# An antibody Fv against a PadR-family regulator

## The starting design

The starting design is an antibody Fv modelled against the transcription regulator PadR N-terminal domain-containing protein. Every structure and binding effect described here comes from computation, and none from experiment.

Target: MNTDNAKSQMRKGMLEYCVLLLLSRQASYATDIIAQLKEAELIVVEGTLYPLLSRLKKDGLLSYQWQESTQGPPRKYYELTEDGRTALQELNSAWAQLTRTVDLLKQNQV

Starting design: VH: EVQLVQSGAEVKKPGSSVKVSCKASGYTFSESDISWVRQAPGQGLEWMGEIFLEEGYTYYAQKFQGRVTITADESTSTAYMELSSLRSEDTAVYYCARDLDDGTGALYWGQGTLVTVSS VL: NFMLTQPHSVSESPGKTVTISCTRSSGIFGFRSVQWYQQRPGSAPTTVIYRADKRHSGVPDRFSGSIDSSSNSASLTISGLKTEDEADYYCQSYLYFNGDEVFGGGTKLTVL

Folding the sequences together gives this model.
Amino acid sequence: MNTDNAKSQMRKGMLEYCVLLLLSRQASYATDIIAQLKEAELIVVEGTLYPLLSRLKKDGLLSYQWQESTQGPPRKYYELTEDGRTALQELNSAWAQLTRTVDLLKQNQV
Amino acid sequence: EVQLVQSGAEVKKPGSSVKVSCKASGYTFSESDISWVRQAPGQGLEWMGEIFLEEGYTYYAQKFQGRVTITADESTSTAYMELSSLRSEDTAVYYCARDLDDGTGALYWGQGTLVTVSS
Amino acid sequence: NFMLTQPHSVSESPGKTVTISCTRSSGIFGFRSVQWYQQRPGSAPTTVIYRADKRHSGVPDRFSGSIDSSSNSASLTISGLKTEDEADYYCQSYLYFNGDEVFGGGTKLTVL
Repeated sequence: MNTDNAKSQMRKGMLEYCVLLLLSRQASYATDIIAQLKEAELIVVEGTLYPLLSRLKKDGLLSYQWQESTQGPPRKYYELTEDGRTALQELNSAWAQLTRTVDLLKQNQV
Repeated sequence: EVQLVQSGAEVKKPGSSVKVSCKASGYTFSESDISWVRQAPGQGLEWMGEIFLEEGYTYYAQKFQGRVTITADESTSTAYMELSSLRSEDTAVYYCARDLDDGTGALYWGQGTLVTVSS
Repeated sequence: NFMLTQPHSVSESPGKTVTISCTRSSGIFGFRSVQWYQQRPGSAPTTVIYRADKRHSGVPDRFSGSIDSSSNSASLTISGLKTEDEADYYCQSYLYFNGDEVFGGGTKLTVL
């Protein structure tokens, strides 16, 4: 078993949830999302994040506004939608259940 | 009015390359991402990749990684798709498409460009 | 990646209802991550349904979409069929990460 590959796949399965969590706290630029994920020890490349943001927008879980910039063209400023907050509540519940299951299995003296 | 106008049909030999253009008008070019999709005769749709114009990033479908290059020129509001090492199975209509950026995720499609690969 | 499987063709009479299925080979559909496109002969595709069940502007209300999580399938339903509905129909979906967008194989709808 390649443990590096297994870790990578676990992180990818979490990334949607982490992005929604960040945006539930405040709207952000994509570069801020990358930085905040890095500060939380989850390194994400642009080739993963940009398609993810586009697809979450397509699903209506986030939206963006164009923000004027003094240093270039307007930038996408992402925010969580009401549907996104509902989806986050469901993911919070799913995460709590998964955490309980894993904790029980770790405690199990099999 | 929003328009995506693609370059004309091309006939190519195996082993060569083709570059299809997609000129946008009627909206701010950098505010929509551009996807490329192809359709072989009598077949379904196949996604090739997407350029994220504001982010300056391009994502390629795994099947085409290494053979496709997607670029854009903001000064002319034109996106390009170049496919190299052409084979007969690359004969297809090639479409560009933009996100409508109205929150729906719906696509607006160009008219298509027929590329025929034959010896 | 995954595959989306559609019936190759369906046919039905004017005024009747048809349902076109789109079954995902692995994983489950994300939150409303299904679009439906219509393609008439000789034309580029157009969007009819986005976010699984939302009609695009100008699409008649006789078109509807749904996802059934229990069977891991999406459906396009066209009621009150008209001859102008004769077209190829494609579902499309994606994973949020790891990247490719995927189209179904397409369904040819014939209105007889």

H: and L: mark the binder's heavy and light chains, and unprefixed residues belong to the target. Numbering runs sequentially along each chain.

Both chains meet the helix running through Y50, R55 and D59. H:F52 lies against Y50 and P51, while L:Y94 and L:Y96 gather around R55 and D59. Acidic side chains pair with K57, K58 and K76, and the heavy chain also reaches W66 on a nearby strand.

## Around W66 and E16

Step 1 combines H:E54H and L:G30R, and the modelled interface improves. The histidine stays against W66, gives up the glutamate's contact with R75 and hydrogen-bonds to the P74 backbone. The arginine forms a salt bridge with E16, where glycine had no lasting contact. Elsewhere, L:F31 reaches A87 and L91, while H:D33 loses K76. Either edit could account for the gain, and both enter the working design.

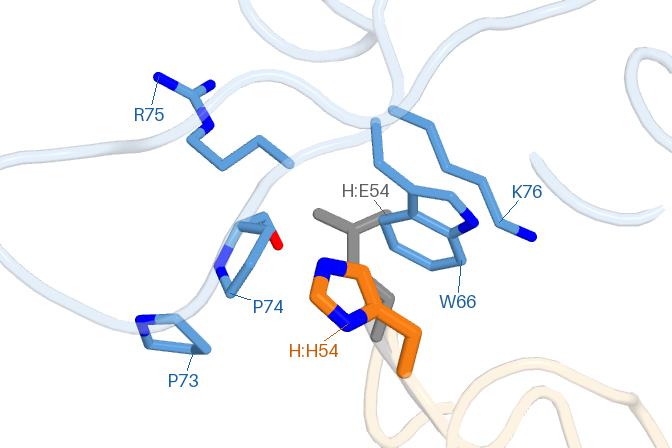
H:E54H beside W66, P74 and R75, with the old side chain gray, the new one orange and target residues blue. Throughout, dashed lines are the polar contacts of just the one model drawn; a bond that most other predictions lack is treated as absent in the text.

Step 2, H:E31D, scores level with the working design and is not kept. The shorter acid still rests against W66, so glutamate's extra reach seems unnecessary.

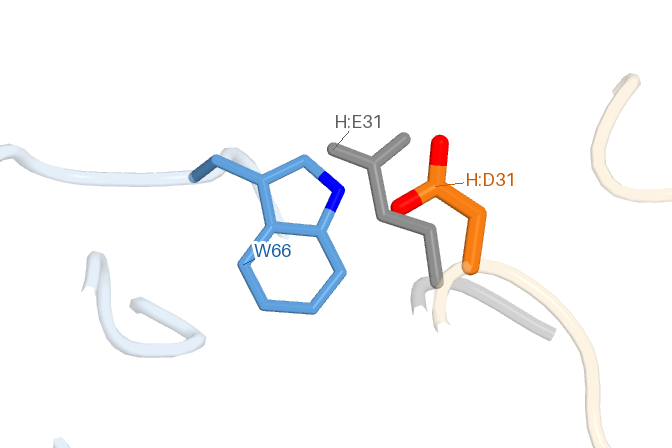
H:E31D beside W66.

## Along the Y50–D59 helix

With L:G99L, step 3 scores above the working design and is kept. The backbone hydrogen bond to R55 survives, and the new side chain meets P51 and L52. Covering this nonpolar patch plausibly explains the gain, although other contacts shift too: H:E50 pairs with R55, and L:L95 loses its bond to that arginine.

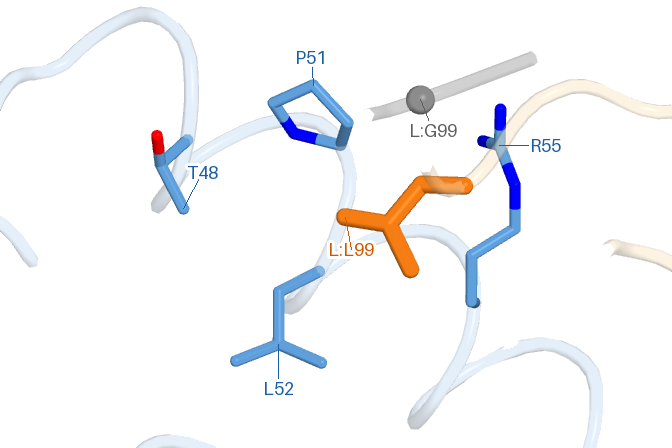
L:G99L among T48, P51, L52 and R55.

Step 4 makes L:F31Y, and the modelled interface deteriorates, so the edit is dropped. Tyrosine adds a hydrogen bond to E16 but loses phenylalanine's contact with L91, while L:Q35 and L:Q92 let go of K58. In this setting, the new bond may not repay those losses.

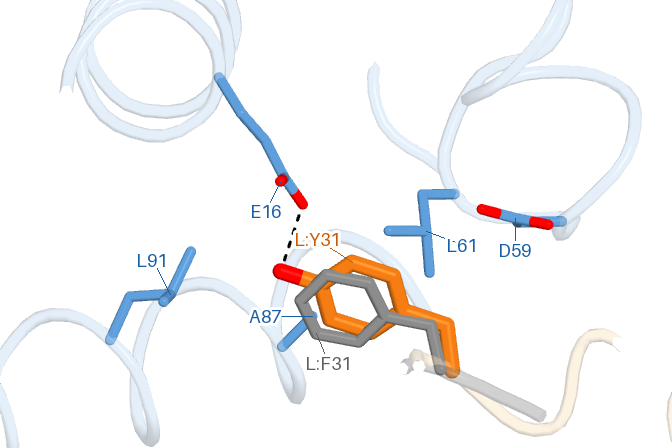
L:F31Y among E16, D59, L61, A87 and L91.

Step 5 pairs H:F52W with H:E55Y and scores far below the working design. Tryptophan keeps Y50 and S54 but loses P51, and tyrosine keeps Y50 but cannot replace the salt bridge to K76. The H:E50 pairing with R55 also breaks. Added bulk, lost charge or both may be responsible, and neither edit stays.

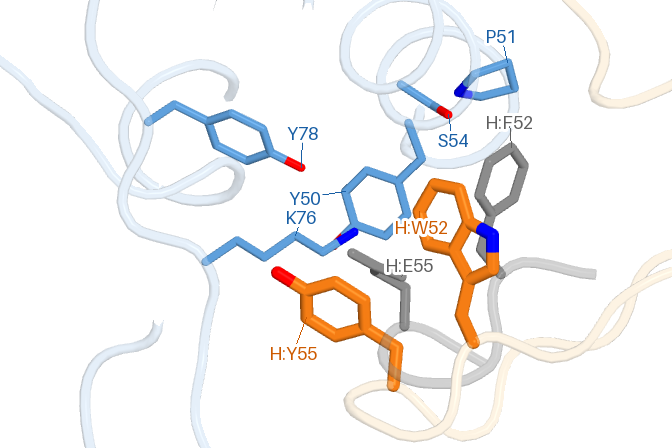
H:F52W and H:E55Y near Y50, P51, S54 and K76.

In step 6, H:S30T, L:F31Y and L:L95D come together, and the modelled interface improves. All three are carried forward. The tyrosine again bonds to E16 and leaves L91, this time leaving D59 too. Neither of the other positions holds the target before or after its edit. Nearby, L:S33 gains a hydrogen bond to D59, L:Y94 meets K58 and L:Y96 meets E16. Since L:F31Y alone lost ground, its companions may act indirectly, perhaps through loop shape, but the contacts do not show how.

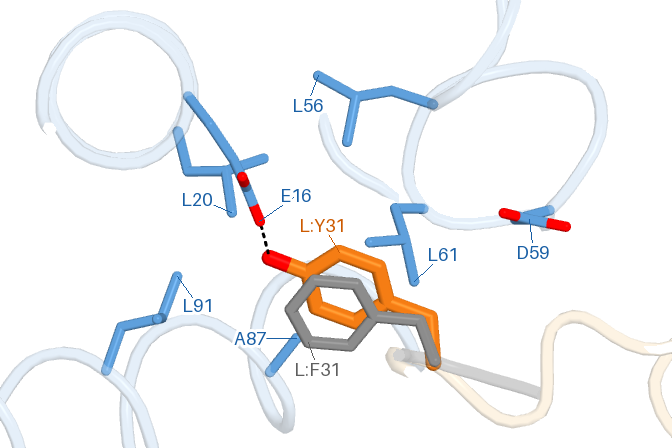
L:F31Y near E16, L56, D59, L61 and A87.

Step 7, H:E31V with H:F52M, scores below the working design and is set aside. Valine touches W66 as glutamate did, while methionine holds Y50 and P51 but loses S54. A flexible chain may fit this helix face less well than a flat ring, though the valine's share is unknown.

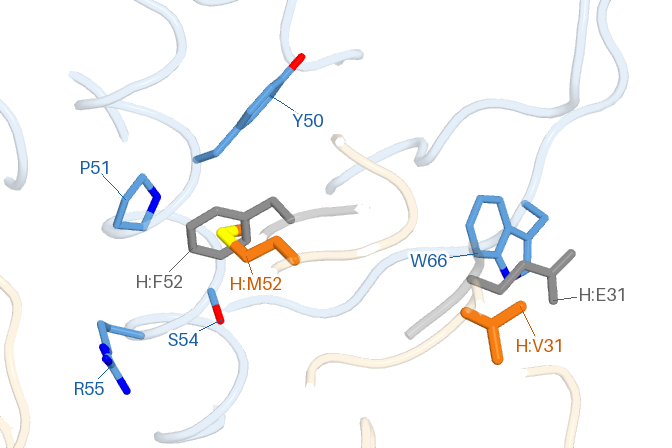
H:F52M and H:E31V with Y50, P51, S54 and W66.

## The basic patch at R55, K57 and K58

Step 8 introduces H:D101Q and H:G105E, and the result scores about the same. The glutamine exchanges aspartate's salt bridge to K57 for a hydrogen bond to Y64. The glutamate, replacing a glycine that only grazed K58, lies against that lysine and pairs with K57, while H:D99 switches from K57 to K58. The charge pairs seem merely redistributed, and the working design stands.

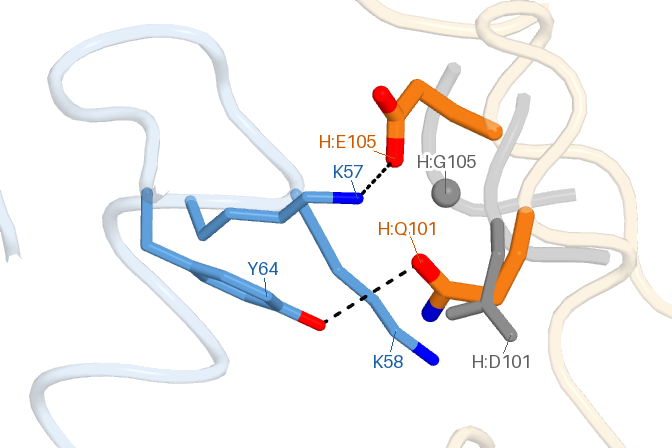
H:D101Q and H:G105E near K57, K58 and Y64.

L:E101D, in step 9, makes no clear difference and is not adopted. The salt bridge moves from K58 to R55, and L:L99 loses its backbone bond to R55, apparently an even trade overall.

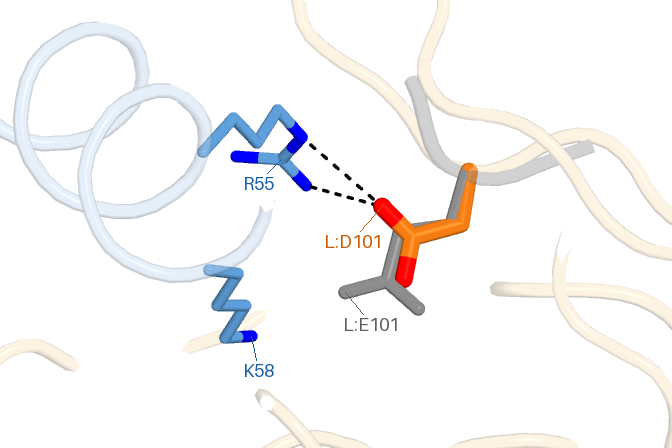
L:E101D with R55 and K58.

Step 10 combines H:L107A, L:Y94N and L:E101L, scoring on a par with the working design, which stays unchanged. Alanine removes only a glancing contact with K58. Asparagine loses tyrosine's contact with K58 but stays by R55 and hydrogen-bonds to D59. Leucine gives up the K58 salt bridge and leans against R55. H:D99 again moves over to K58, which may compensate.

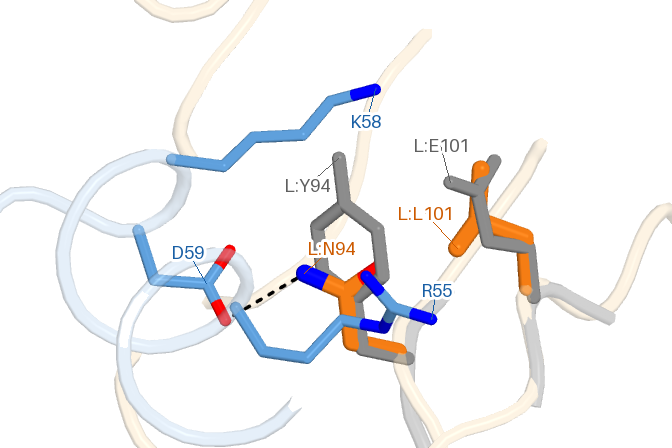
L:Y94N and L:E101L near R55, K58 and D59.

## Where CDR-H2 and CDR-L3 meet the helix

With H:Y57F, L:N98D and L:L99K in step 11, the modelled interface deteriorates. Phenylalanine lacks the hydroxyl that bonded to E46, and lysine loses leucine's contacts with T48, P51 and L52. The aspartate, replacing an asparagine that skimmed K12, bonds to R55 through its backbone. Either loss could outweigh that addition, and all three edits are discarded.

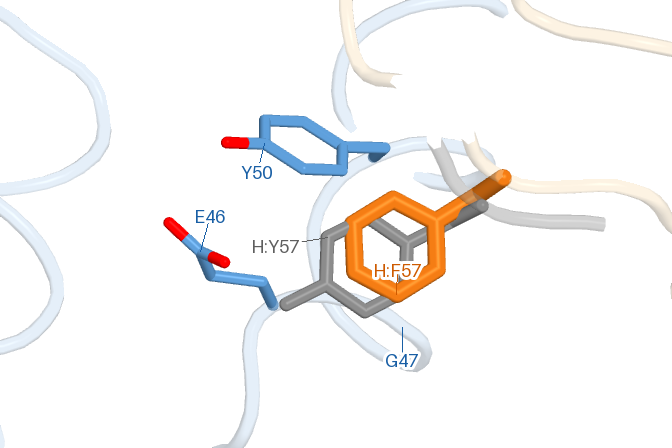
H:Y57F beside E46, G47 and Y50.

Step 12, H:Y59I plus L:Y96W, also scores below the working design and is dropped. Isoleucine preserves the contact with P51. Tryptophan covers the same residues as L:Y96 but loses its hydrogen bonds to D59 and the R55 backbone. Those bonds are a plausible cause, though H:F52 also parts from Y50 and H:Y57 loses its bond to E46.

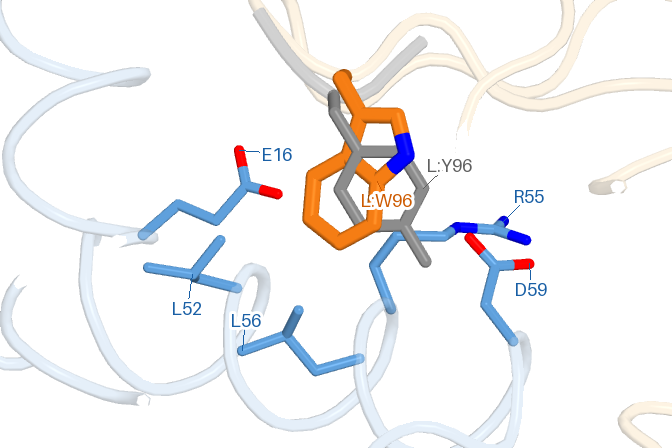
L:Y96W among E16, L52, R55, L56 and D59.

Step 13 brings H:Y57R and H:Y59H, and the modelled interface holds steady, so neither is retained. Arginine leaves G47 but stays against Y50 and replaces the hydrogen bond to E46 with a salt bridge. Histidine meets P51 as tyrosine did. Together with step 11, this suggests that E46 benefits from a polar partner, charged or neutral.

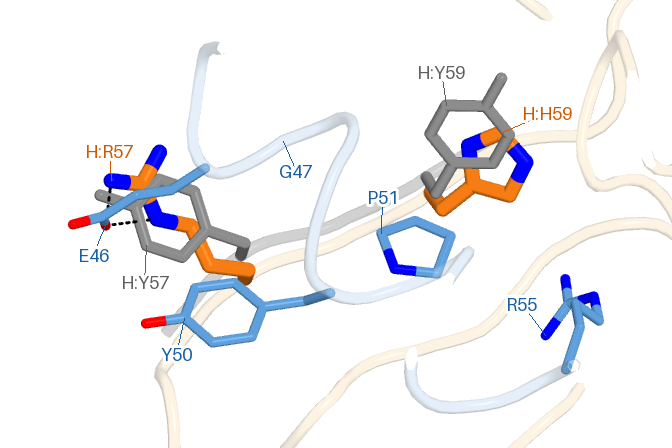
H:Y57R and H:Y59H near E46, G47, Y50 and P51.

Under H:F52E, H:E55V and L:N98D in step 14, the modelled interface deteriorates sharply, and none is kept. Glutamate loses the ring's contact with P51 and only brushes Y50 and S54. Valine stays by Y50 but cannot pair with K76, and L:D98 again bonds to R55 through its backbone. As in step 5, the phenylalanine and the K76 salt bridge go together, so their costs cannot be separated.

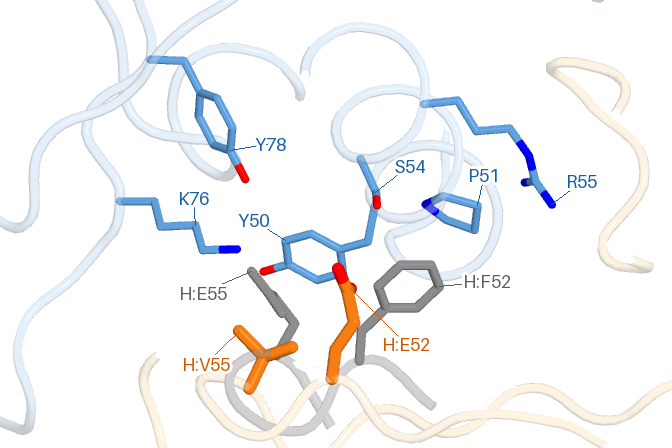
H:F52E and H:E55V near Y50, P51, S54 and K76.

## CDR-H1 and W66

Step 15, H:E31K, scores about even with the working design and is not kept. Lysine rests against W66 just as glutamate does, suggesting that this contact depends little on charge.

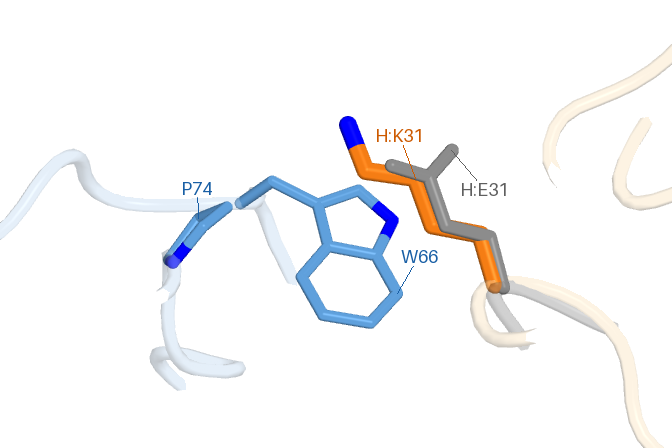
H:E31K near W66 and P74.

## The whole interface

The best design is the one from step 6, carrying H:S30T, H:E54H, L:G30R, L:F31Y, L:L95D and L:G99L. It scores far above the start, and its interface is predicted with confidence.

Final design: VH: EVQLVQSGAEVKKPGSSVKVSCKASGYTFTESDISWVRQAPGQGLEWMGEIFLHEGYTYYAQKFQGRVTITADESTSTAYMELSSLRSEDTAVYYCARDLDDGTGALYWGQGTLVTVSS VL: NFMLTQPHSVSESPGKTVTISCTRSSGIFRYRSVQWYQQRPGSAPTTVIYRADKRHSGVPDRFSGSIDSSSNSASLTISGLKTEDEADYYCQSYDYFNLDEVFGGGTKLTVL

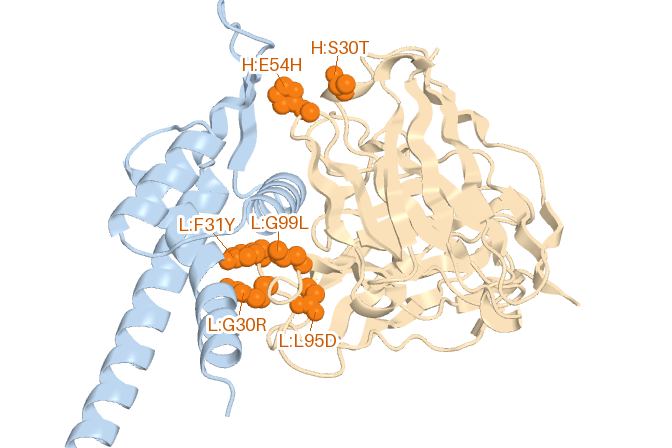
The final complex, with the target pale blue, the binder pale orange and side chains that differ from the start as orange spheres.

## What the predictions favor

The predictions favor nonpolar cover along the Y50–D59 helix, bordered by polar partners. The clearest single gain is leucine at L:99, over P51 and L52. Evidence from combined edits supports phenylalanine at H:52, an acid at H:55 for K76, tyrosine at L:96 for D59, and a hydrogen-bond donor at H:57 for E46. At the edges, histidine at H:54 by W66 and P74 and arginine at L:30 by E16 are favored as a pair. Tyrosine at L:31 comes out ahead only in the company of H:S30T and L:L95D.

H:31 tolerates either charge, and partners for R55, K57 and K58 can be rearranged with little predicted effect. The changes to avoid are those that uncover P51 and L52 or remove the polar bonds of H:57 and L:96, and above all replacing H:F52 and H:E55 together.